Shaping an antibody Fv against a LytTR family regulator

The starting design is an antibody Fv modelled against the strands and adjoining loops of a LytTR family transcriptional regulator from an Acidobacteriota bacterium. Every binding outcome here is a prediction drawn from computed structures of the pair, and nothing is measured.

Target: MRRVLEEVRSAAAPPKYLKRLAVKNASHTFILQTDEIDWIGAAGNYVELHVGRETHLIRERLSHLEQKLDPEKFARVHRSTIVRVERIKTLHPLFNGDYLIVLHTGAKLNASRIYQEKLLSLLTE

Starting design: VH: EVKLVESGGGLVKPGGSLKLSCTASGINVRLHEMSWVRQIPEKRLEWVASIDTEGNIYYPDSVKGRFTISRDNVRNILYLQMSSLRSEDTALYYCARRIFFEYWGQGTLVTVSS VL: DIVMTQAAFSNPVTLGTSASISCRSTKSLQRPNQPITLYWYLQKPGQSPQLLIYQVSNRASGVPDRFSSSGSGTDFTLRISRVEAEDVGVYYCAQDLGVTATFGGGTKLEIK

Predicted structure:
């Protein structure tokens, strides 16, 4: 029984993508579910996790966090931003070939041409 | 080519009602956040109503409770129902697409006078 | 609401020279990692407003490169190099940070 359970655990793939984040503030650490996040912004050696009207900071690089997040749900849209695709309300083409993203919360984010291909493919599926 | 054409303006007494229409072509009003913006003659522009792609509706306090924005997605028409009109509502009323306010009609004049 | 303030008239300019138009907001329009939603419009006599500049510094399609704009925080400037007679009109700034969009009072371009 123990060997079967260990074999099942070792054969079970770990979660492929990050499901939770530990967020540290001045007084304590709490757990944020990635499905609560609307979008993520770069802030020097930190990233901003935008959850409704709240913003939480964690020490992380945007590119590193991008690799941990589910690429079917999150898209890098700018060198400084990642968006949760299902939170997008509208996508508006700009005159210079970029897009303006409007989220259901009303947040407005630019999507640059370099990053837009993945975003557009996810929206057409 | 985007074209917005407002109509329904006219002279109305204080306390009266008026319904404005904006006929759109070249864009689909259901796919964009659409707005009414008014211009007091030779003066400021004032946003007065928006309806977004999900049907959420927004007003400033100056017209809330008196104005109602709506749309007919089949006929591609944006409406503004105005009631309890006041002299300070006298203005040229434009419909516009809210993202940048880049498309405007020619406007329809509403005059509220005794 | 965020109040956008402009002087009613520009300093008078000679055709072919530069003009500058200022716009100030009562609250910073800057949000981290978000574009500054500040716009410039020209309203020529008898016409509807025409978008010139979006997001502080980007020209709309068909706008000549003699129009430029810069600024941050609460202070923004539209610059017109080589002013032409067709540039006559009223210039508006606007912000669309949240639910309420607000426009400046407009600045009339004066030519000597």
């Amino acid at each position: 029984m123990r060997r079967v359970l260990e074999e099942v655990r070792s054969a079970a793939a770990p979660p492929k993508y990050l499901k939770r984040l530990a967020v540290k503030n001045a007084s304590h650490t709490f757990i944020l579910q990635t499905d609560e996040i609307d979008w993520i912004g770069a802030a020097g050696n930190y990233v901003e996790l935008h959850v409704g009207r709240e913003t939480h900071l964690i020490r992380e690089r945007l590119s590193h966090l991008e690799q941990k997040l589910d690429p079917e749900k999150f898209a890098r849209v700018h060198r400084s931003t990642i968006v949760r695709v299902e939170r997008i309300k509208t996508l508006h083409p700009l005159f210079n070939g970029d897009y303006l993203i409007v989220l259901h919360t009303g947040a407005k984010l630019n999507a640059s041409r370099i990053y837009q291909e993945k975003l557009l493919s996810l929206l057409t599926e | 080519e985007v074209k917005l054409v407002e109509s329904g303006g006219g002279l109305v007494k204080p306390g009266g009602s008026l319904k404005l229409s904006c006929t759109a072509s070249g864009i689909n009003v259901r796919l964009h956040e659409m707005s009414w913006v008014r211009q007091i003659p030779e003066k400021r522009l004032e946003w007065v109503a928006s309806i977004d792609t999900e049907g959420n509706i927004y007003y400033p306090d100056s017209v809330k409770g008196r104005f109602t924005i709506s749309r007919d997605n089949v006929r591609n028409i944006l409406y503004l129902q105005m009631s309890s009109l006041r002299s300070e509502d006298t203005a040229l009323y434009y419909c516009a697409r809210r993202i940048f306010f880049e498309y405007w009609g020619q406007g329809t004049l509403v005059t509220v006078s005794s | 609401d965020i109040v956008m303030t402009q002087a009613a008239f520009s300093n008078p300019v000679t055709l072919g020279t530069s003009a500058s138009i200022s716009c100030r907001s009562t609250k910073s329009l800057q949000r981290p990692n978000q574009p500054i939603t500040l716009y410039w419009y020209l309203q020529k006599p008898g016409q509807s407003p025409q978008l010139l500049i979006y997001q502080v510094s980007n020209r709309a399609s068909g706008v000549p490169d003699r129009f430029s704009s810069s600024g941050s925080g609460t202070d923004f400037t539209l610059r017109i190099s080589r002013v032409e007679a067709e540039d006559v009109g009223v210039y508006y700034c606007a912000q669309d940070l949240g639910v309420t969009a607000t426009f400046g009072g407009g600045t009339k371009l004066e030519i000597k």

Binder residues are marked heavy or light and numbered sequentially along each chain. Heavy CDR-H2 sits by target Lys89, Thr90 and His104, and CDR-H3 by His92, Leu94 and Leu100. Light CDR-L1 reaches from target Trp39 and Glu48 to Asn110, the CDR-L2 region surrounds Phe95, and CDR-L3 meets Lys108. Each round makes one or two swaps in the parent sequence, the best design so far.

What's the binding verdict on aspartate in place of light Gly98, a CDR-L3 residue with no steady target contact? Favorable: predicted binding is stronger, and the swap joins the parent sequence. The aspartate makes no steady contact either, but heavy Glu102 now lies against target Phe95. Any benefit appears indirect.

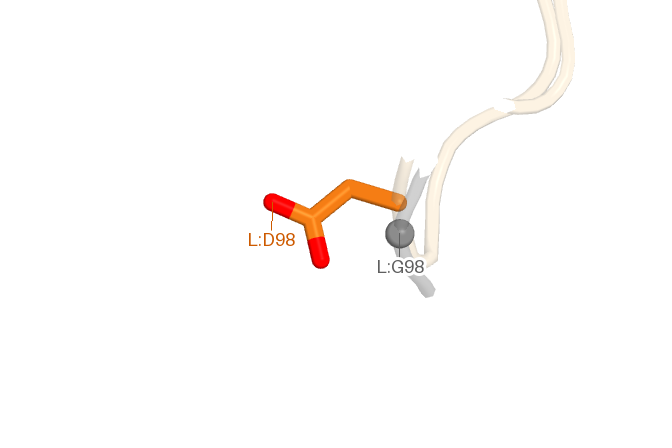
Aspartate in place of light Gly98, with no target residue near enough to draw; close-ups show old side chains gray, new ones orange and target residues blue. Only one of the repeated predictions is pictured each time, with dashes for its possible hydrogen bonds; the text follows the consensus of the predictions, so the two can differ.

In CDR-H3, heavy Arg97 hydrogen-bonds to target His92, and heavy Glu102 rests on Phe95. Does putting histidine in place of Arg97 and phenylalanine in place of Glu102 sacrifice binding strength? No, predicted strength is preserved, and the parent stays. The histidine only grazes His92, the phenylalanine keeps the Phe95 contact, and heavy Ile99 leaves target Leu100. Losses and gains may cancel.

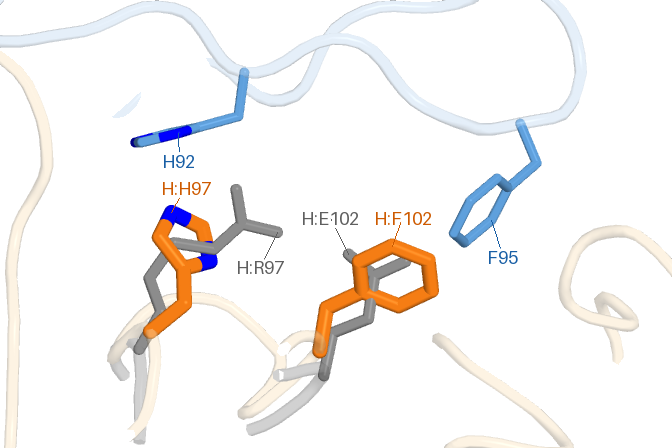
Histidine at heavy 97 and phenylalanine at heavy 102, with target His92 and Phe95.

Heavy Ile99 packs against target His92 and Leu100, while light Gln55 hydrogen-bonds to Asn110. Is asparagine in place of Ile99, with methionine in place of Gln55, an upgrade? No, it's a large predicted downgrade. The model finds no reliable binding arrangement. Making a greasy contact polar and removing a hydrogen-bonding amide could each contribute.

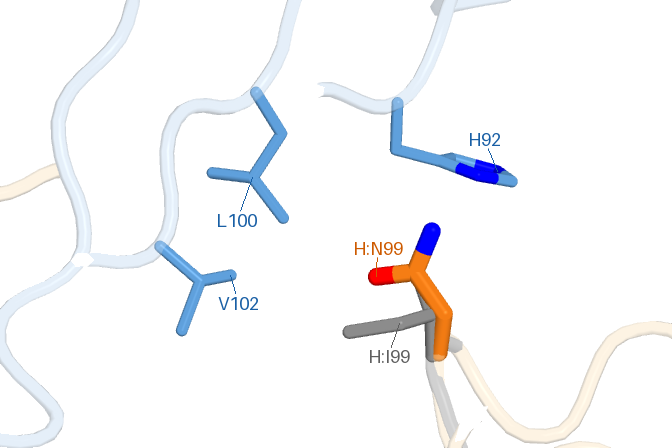
Asparagine at heavy 99, overlaid on the parent's pose, with target His92, Leu100 and Val102.

Light Gln34 leans on target Trp39, and light Ser61 on Phe95. What's the verdict on isoleucine in place of Gln34 and tyrosine in place of Ser61? Unfavorable: modelled binding is far weaker. Both new side chains still touch the same aromatic partners, so the contacts don't explain the drop.

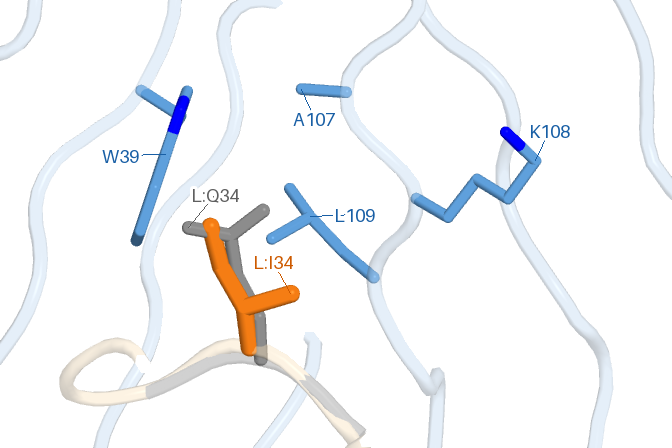
Isoleucine at light 34, with target Trp39, Lys108 and Leu109.

Heavy Glu54 lies along target Lys89 and hydrogen-bonds to His104. Does aspartate in place of Glu54 cost binding strength? No, computed strength is about the same, and the parent keeps glutamate. The shorter acid gives up the Lys89 packing but still bonds to His104, suggesting that the acidic tip matters more than length.

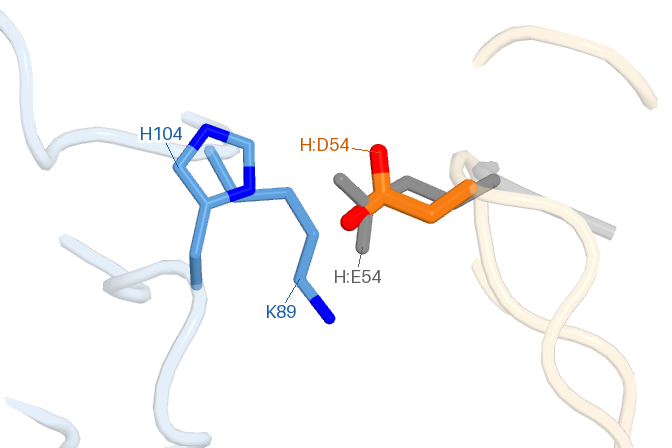
Aspartate at heavy 54, with target Lys89 and His104.

Light Tyr54, a framework residue, covers target Leu94 and Phe95 and hydrogen-bonds to the Asn96 backbone. Is phenylalanine in its place an upgrade, alongside tyrosine in place of heavy Arg97, which bonds to target His92? No, predicted binding falls a long way. The phenylalanine keeps the packing but loses the hydrogen bond. The new tyrosine both bonds to and packs against His92, which heavy Phe100 and Glu102 now also reach. More contacts need not mean a better fit, and neither swap can be singled out.

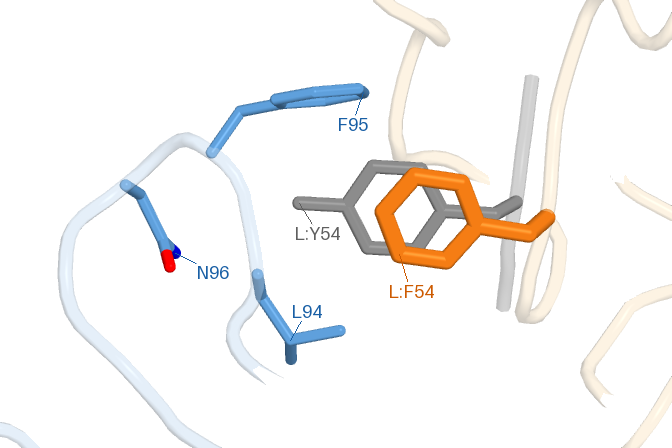
Phenylalanine at light 54, with target Leu94, Phe95 and Asn96.

Light Asn33 nestles against target Trp39, Gly41 and Thr81, hydrogen-bonding to Glu48, Ser80 and the Ala42 backbone; light Gln34 also touches Trp39. What's the verdict on leucine in place of Asn33 and glutamate in place of Gln34? Unfavorable: expected binding is much weaker, with no dependable placement on the target. Leucine cannot make asparagine's side-chain hydrogen bonds, a plausible cause, though the added charge may also hurt.

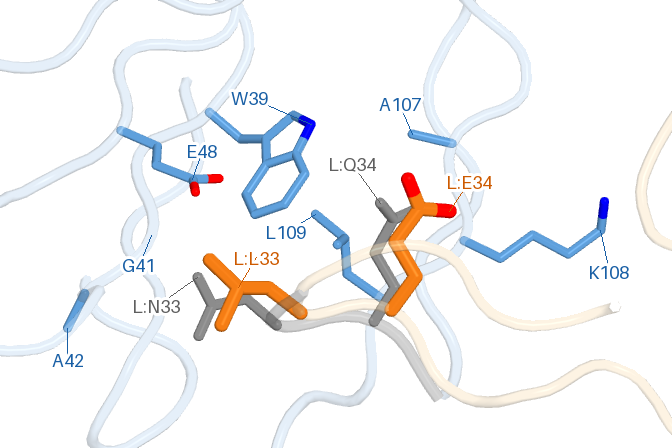
Leucine at light 33 and glutamate at light 34, with target Trp39, Gly41, Ala42 and Glu48.

Heavy Thr53 touches target Thr90, and light Tyr54 spans Leu94, Phe95 and Asn96. Does leucine in place of Thr53, with valine in place of Tyr54, sacrifice strength? No, predicted strength improves greatly, and both swaps enter the parent sequence. The leucine reaches Lys89 as well as Thr90, while the valine touches only Phe95. Light Asn58 gains target Asn96, light Ser61 leaves Phe95, and light Asn33 loses its bond to Glu48. A smaller side chain may let the target loop settle differently, though the pair shares the credit. Tyrosine's hydrogen bond appears dispensable.

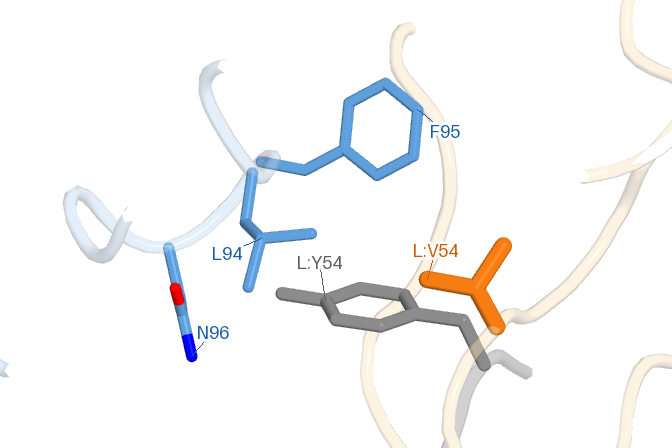
Valine at light 54, with target Leu94, Phe95 and Asn96.

Heavy Asp52 forms a salt bridge with target Lys89, and heavy Glu54 contacts Lys89 and His104. Is serine in place of Asp52, with isoleucine in place of Glu54, an upgrade? No, it's a steep computed downgrade, leaving the binder's position uncertain. Removing both acids probably deprives the lysine of its charge partners.

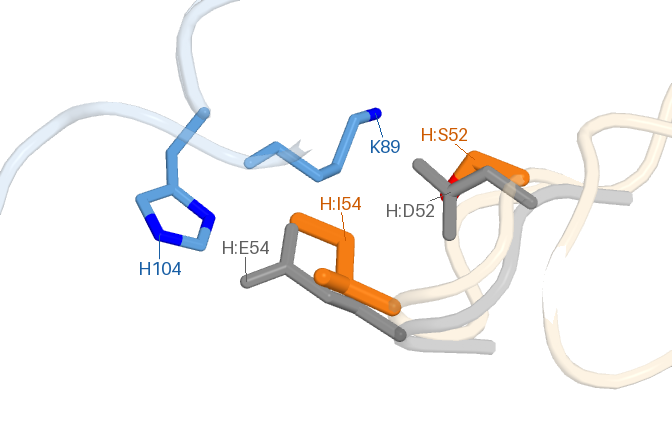
Serine at heavy 52 and isoleucine at heavy 54, overlaid on the parent's pose, with target Lys89 and His104.

What's the verdict on tryptophan in place of heavy Asp52, the partner of target Lys89, and leucine in place of light Ala60, which sits against Phe95? Unfavorable: predicted binding is far weaker, and no trustworthy complex emerges. The lost salt bridge or the extra bulk at either site could be responsible.

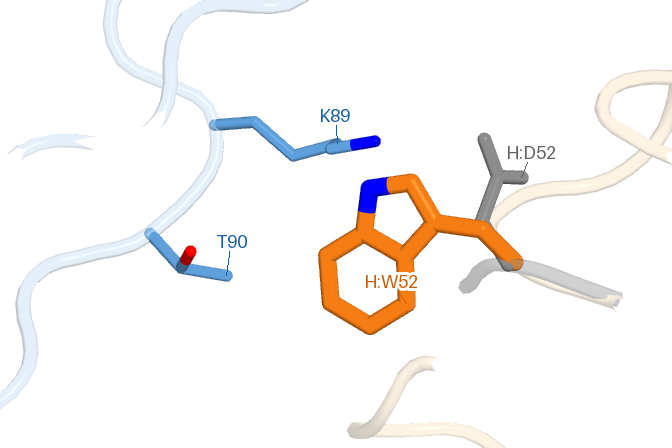
Tryptophan at heavy 52, overlaid on the parent's pose, with target Lys89 and Thr90.

Does asparagine in place of light Ala60 alone, beside target Phe95, sacrifice strength? Yes, modelled binding is weaker. The asparagine holds no steady target contact. A small nonpolar group seems to suit the ring better than a larger amide.

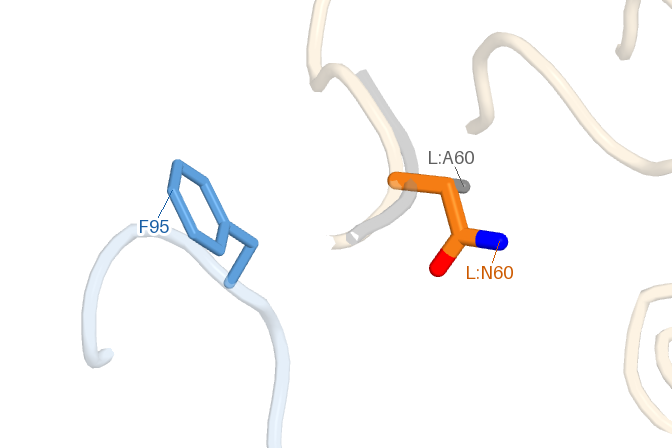
Asparagine at light 60, with target Phe95.

Heavy Glu54 meets target Lys89 and His104, and heavy Ile99 meets His92 and Leu100. Is histidine in place of Glu54, with glutamine in place of Ile99, an upgrade? No, it's a major predicted downgrade, without a convincing docked arrangement. Either the missing acid or the polar group at a greasy site could be the cause.

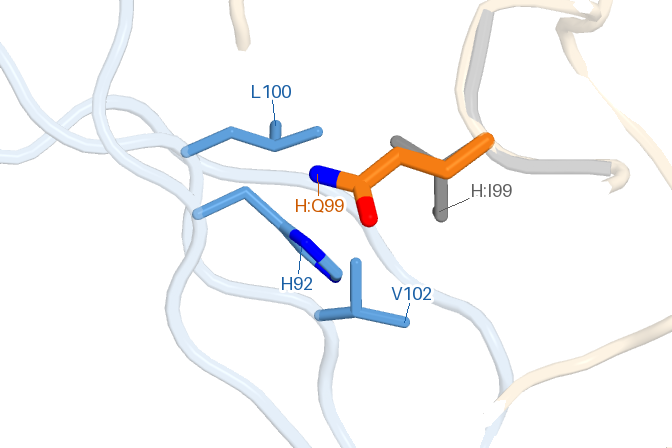
Glutamine at heavy 99, overlaid on the parent's pose, with target His92, Leu100 and Val102.

At those same positions, with the same partners, what's the verdict on aspartate in place of heavy Glu54 and valine in place of heavy Ile99? Indifferent: predicted binding shows no real change, so the parent stands. Aspartate keeps only the His104 bond, valine keeps only His92, and light Asn58 gains a hydrogen bond to target Asn96. Both sites apparently tolerate shortening when their chemistry is kept.

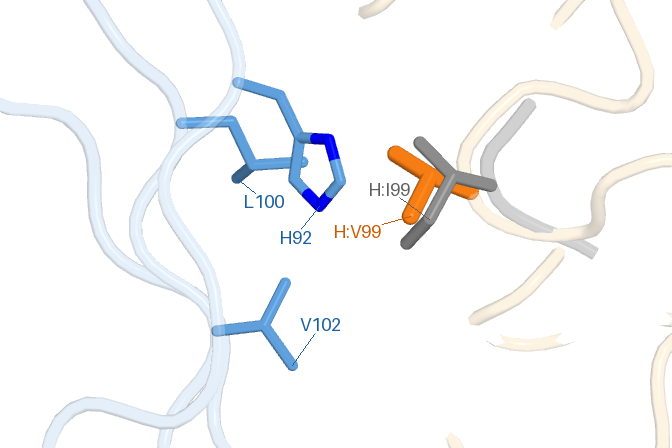
Valine at heavy 99, with target His92, Leu100 and Val102.

Light Pro35 lies against target Lys108, Leu109 and Asn110, while light Thr37 just brushes Lys108. Does isoleucine in place of Pro35, with tryptophan in place of Thr37, sacrifice strength? Yes, expected strength drops sharply, and the model cannot place the binder with confidence. Proline may shape CDR-L1 for this strand, or tryptophan may be too large.

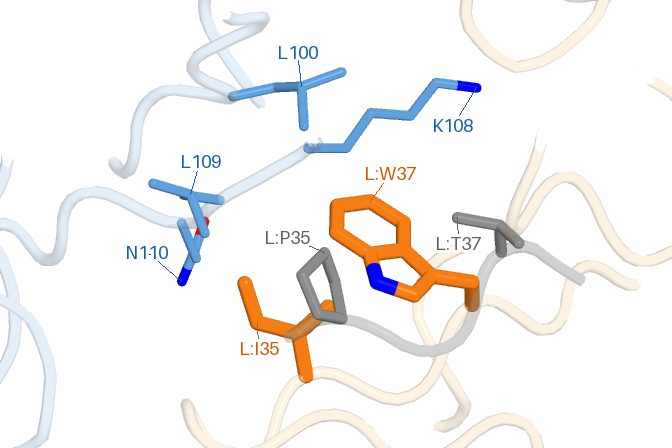
Isoleucine at light 35 and tryptophan at light 37, with target Lys108, Leu109 and Asn110.

Is asparagine in place of light Val54, which packs against target Phe95, an upgrade? No, it's a large predicted downgrade. The asparagine only skims Leu94. Light Leu51 and Ala60 also lose Phe95, although light Ser61 regains it. A polar group here probably unsettles the nonpolar cradle around the ring.

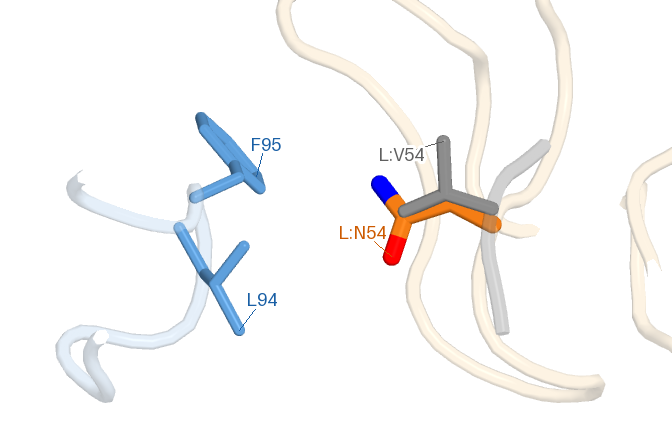
Asparagine at light 54, with target Leu94 and Phe95.

Heavy Leu53 rests on target Lys89 and Thr90, and light Pro32 hardly reaches Trp39 and Glu48. What's the verdict on threonine in place of Leu53 and arginine in place of Pro32? Favorable: predicted binding is stronger, and both swaps are kept. The restored threonine makes only faint contact, while the arginine lies against Ala43 and forms a salt bridge with Glu48. That charge pair is the likely gain, though it is not tested alone.

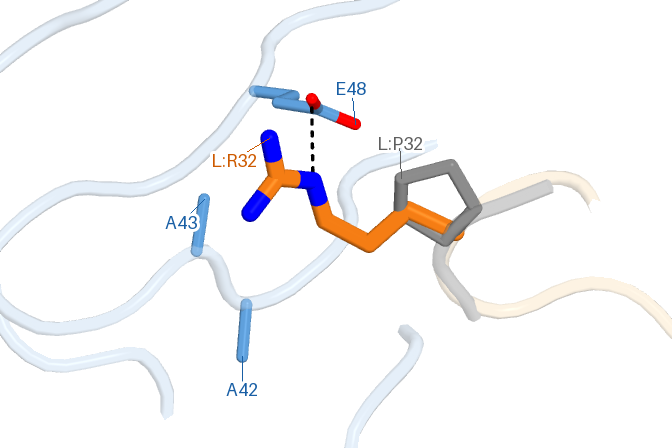
Arginine at light 32, with target Ala42, Ala43 and Glu48.

This design is the best overall, with a confidently modelled interface and far stronger predicted binding than the start. Heavy 53 is threonine again, so the net changes are light Arg32, Val54 and Asp98.

Final design: VH: EVKLVESGGGLVKPGGSLKLSCTASGINVRLHEMSWVRQIPEKRLEWVASIDTEGNIYYPDSVKGRFTISRDNVRNILYLQMSSLRSEDTALYYCARRIFFEYWGQGTLVTVSS VL: DIVMTQAAFSNPVTLGTSASISCRSTKSLQRRNQPITLYWYLQKPGQSPQLLIVQVSNRASGVPDRFSSSGSGTDFTLRISRVEAEDVGVYYCAQDLDVTATFGGGTKLEIK

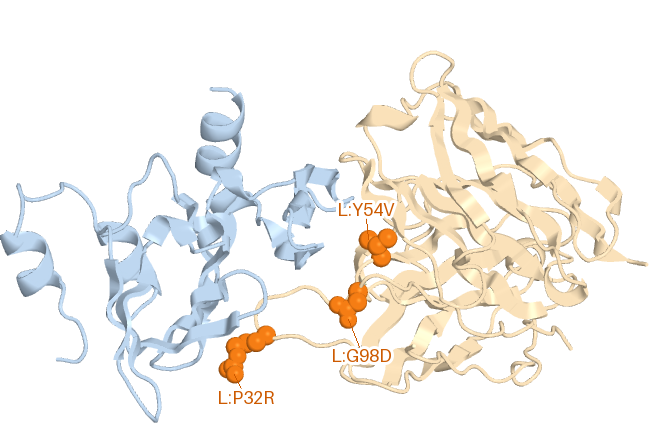
The final complex, with the target pale blue, the binder pale orange and side chains that differ from the start as orange spheres.

For this target, the predictions favor matched charges around a nonpolar center. That means aspartate at heavy 52 for target Lys89, either acid at heavy 54 for His104, and arginine at light 32 for Glu48. Between them, they favor isoleucine or valine at heavy 99 against target His92, heavy Phe100 on Leu94 and Leu100, and compact light Val54 and Ala60 around Phe95.

The best model also retains light Asn33's hydrogen bonds, light Gln34 on target Trp39, light Pro35 and Asp96 by Lys108, and light Gln55 on Asn110. Light Asp98 is favored without steady contact. The clearest thing to avoid is asparagine at light 54 or 60. Paired swaps also argue, less directly, against removing the heavy CDR-H2 acids, making heavy 99 polar, or replacing light 33 to 35.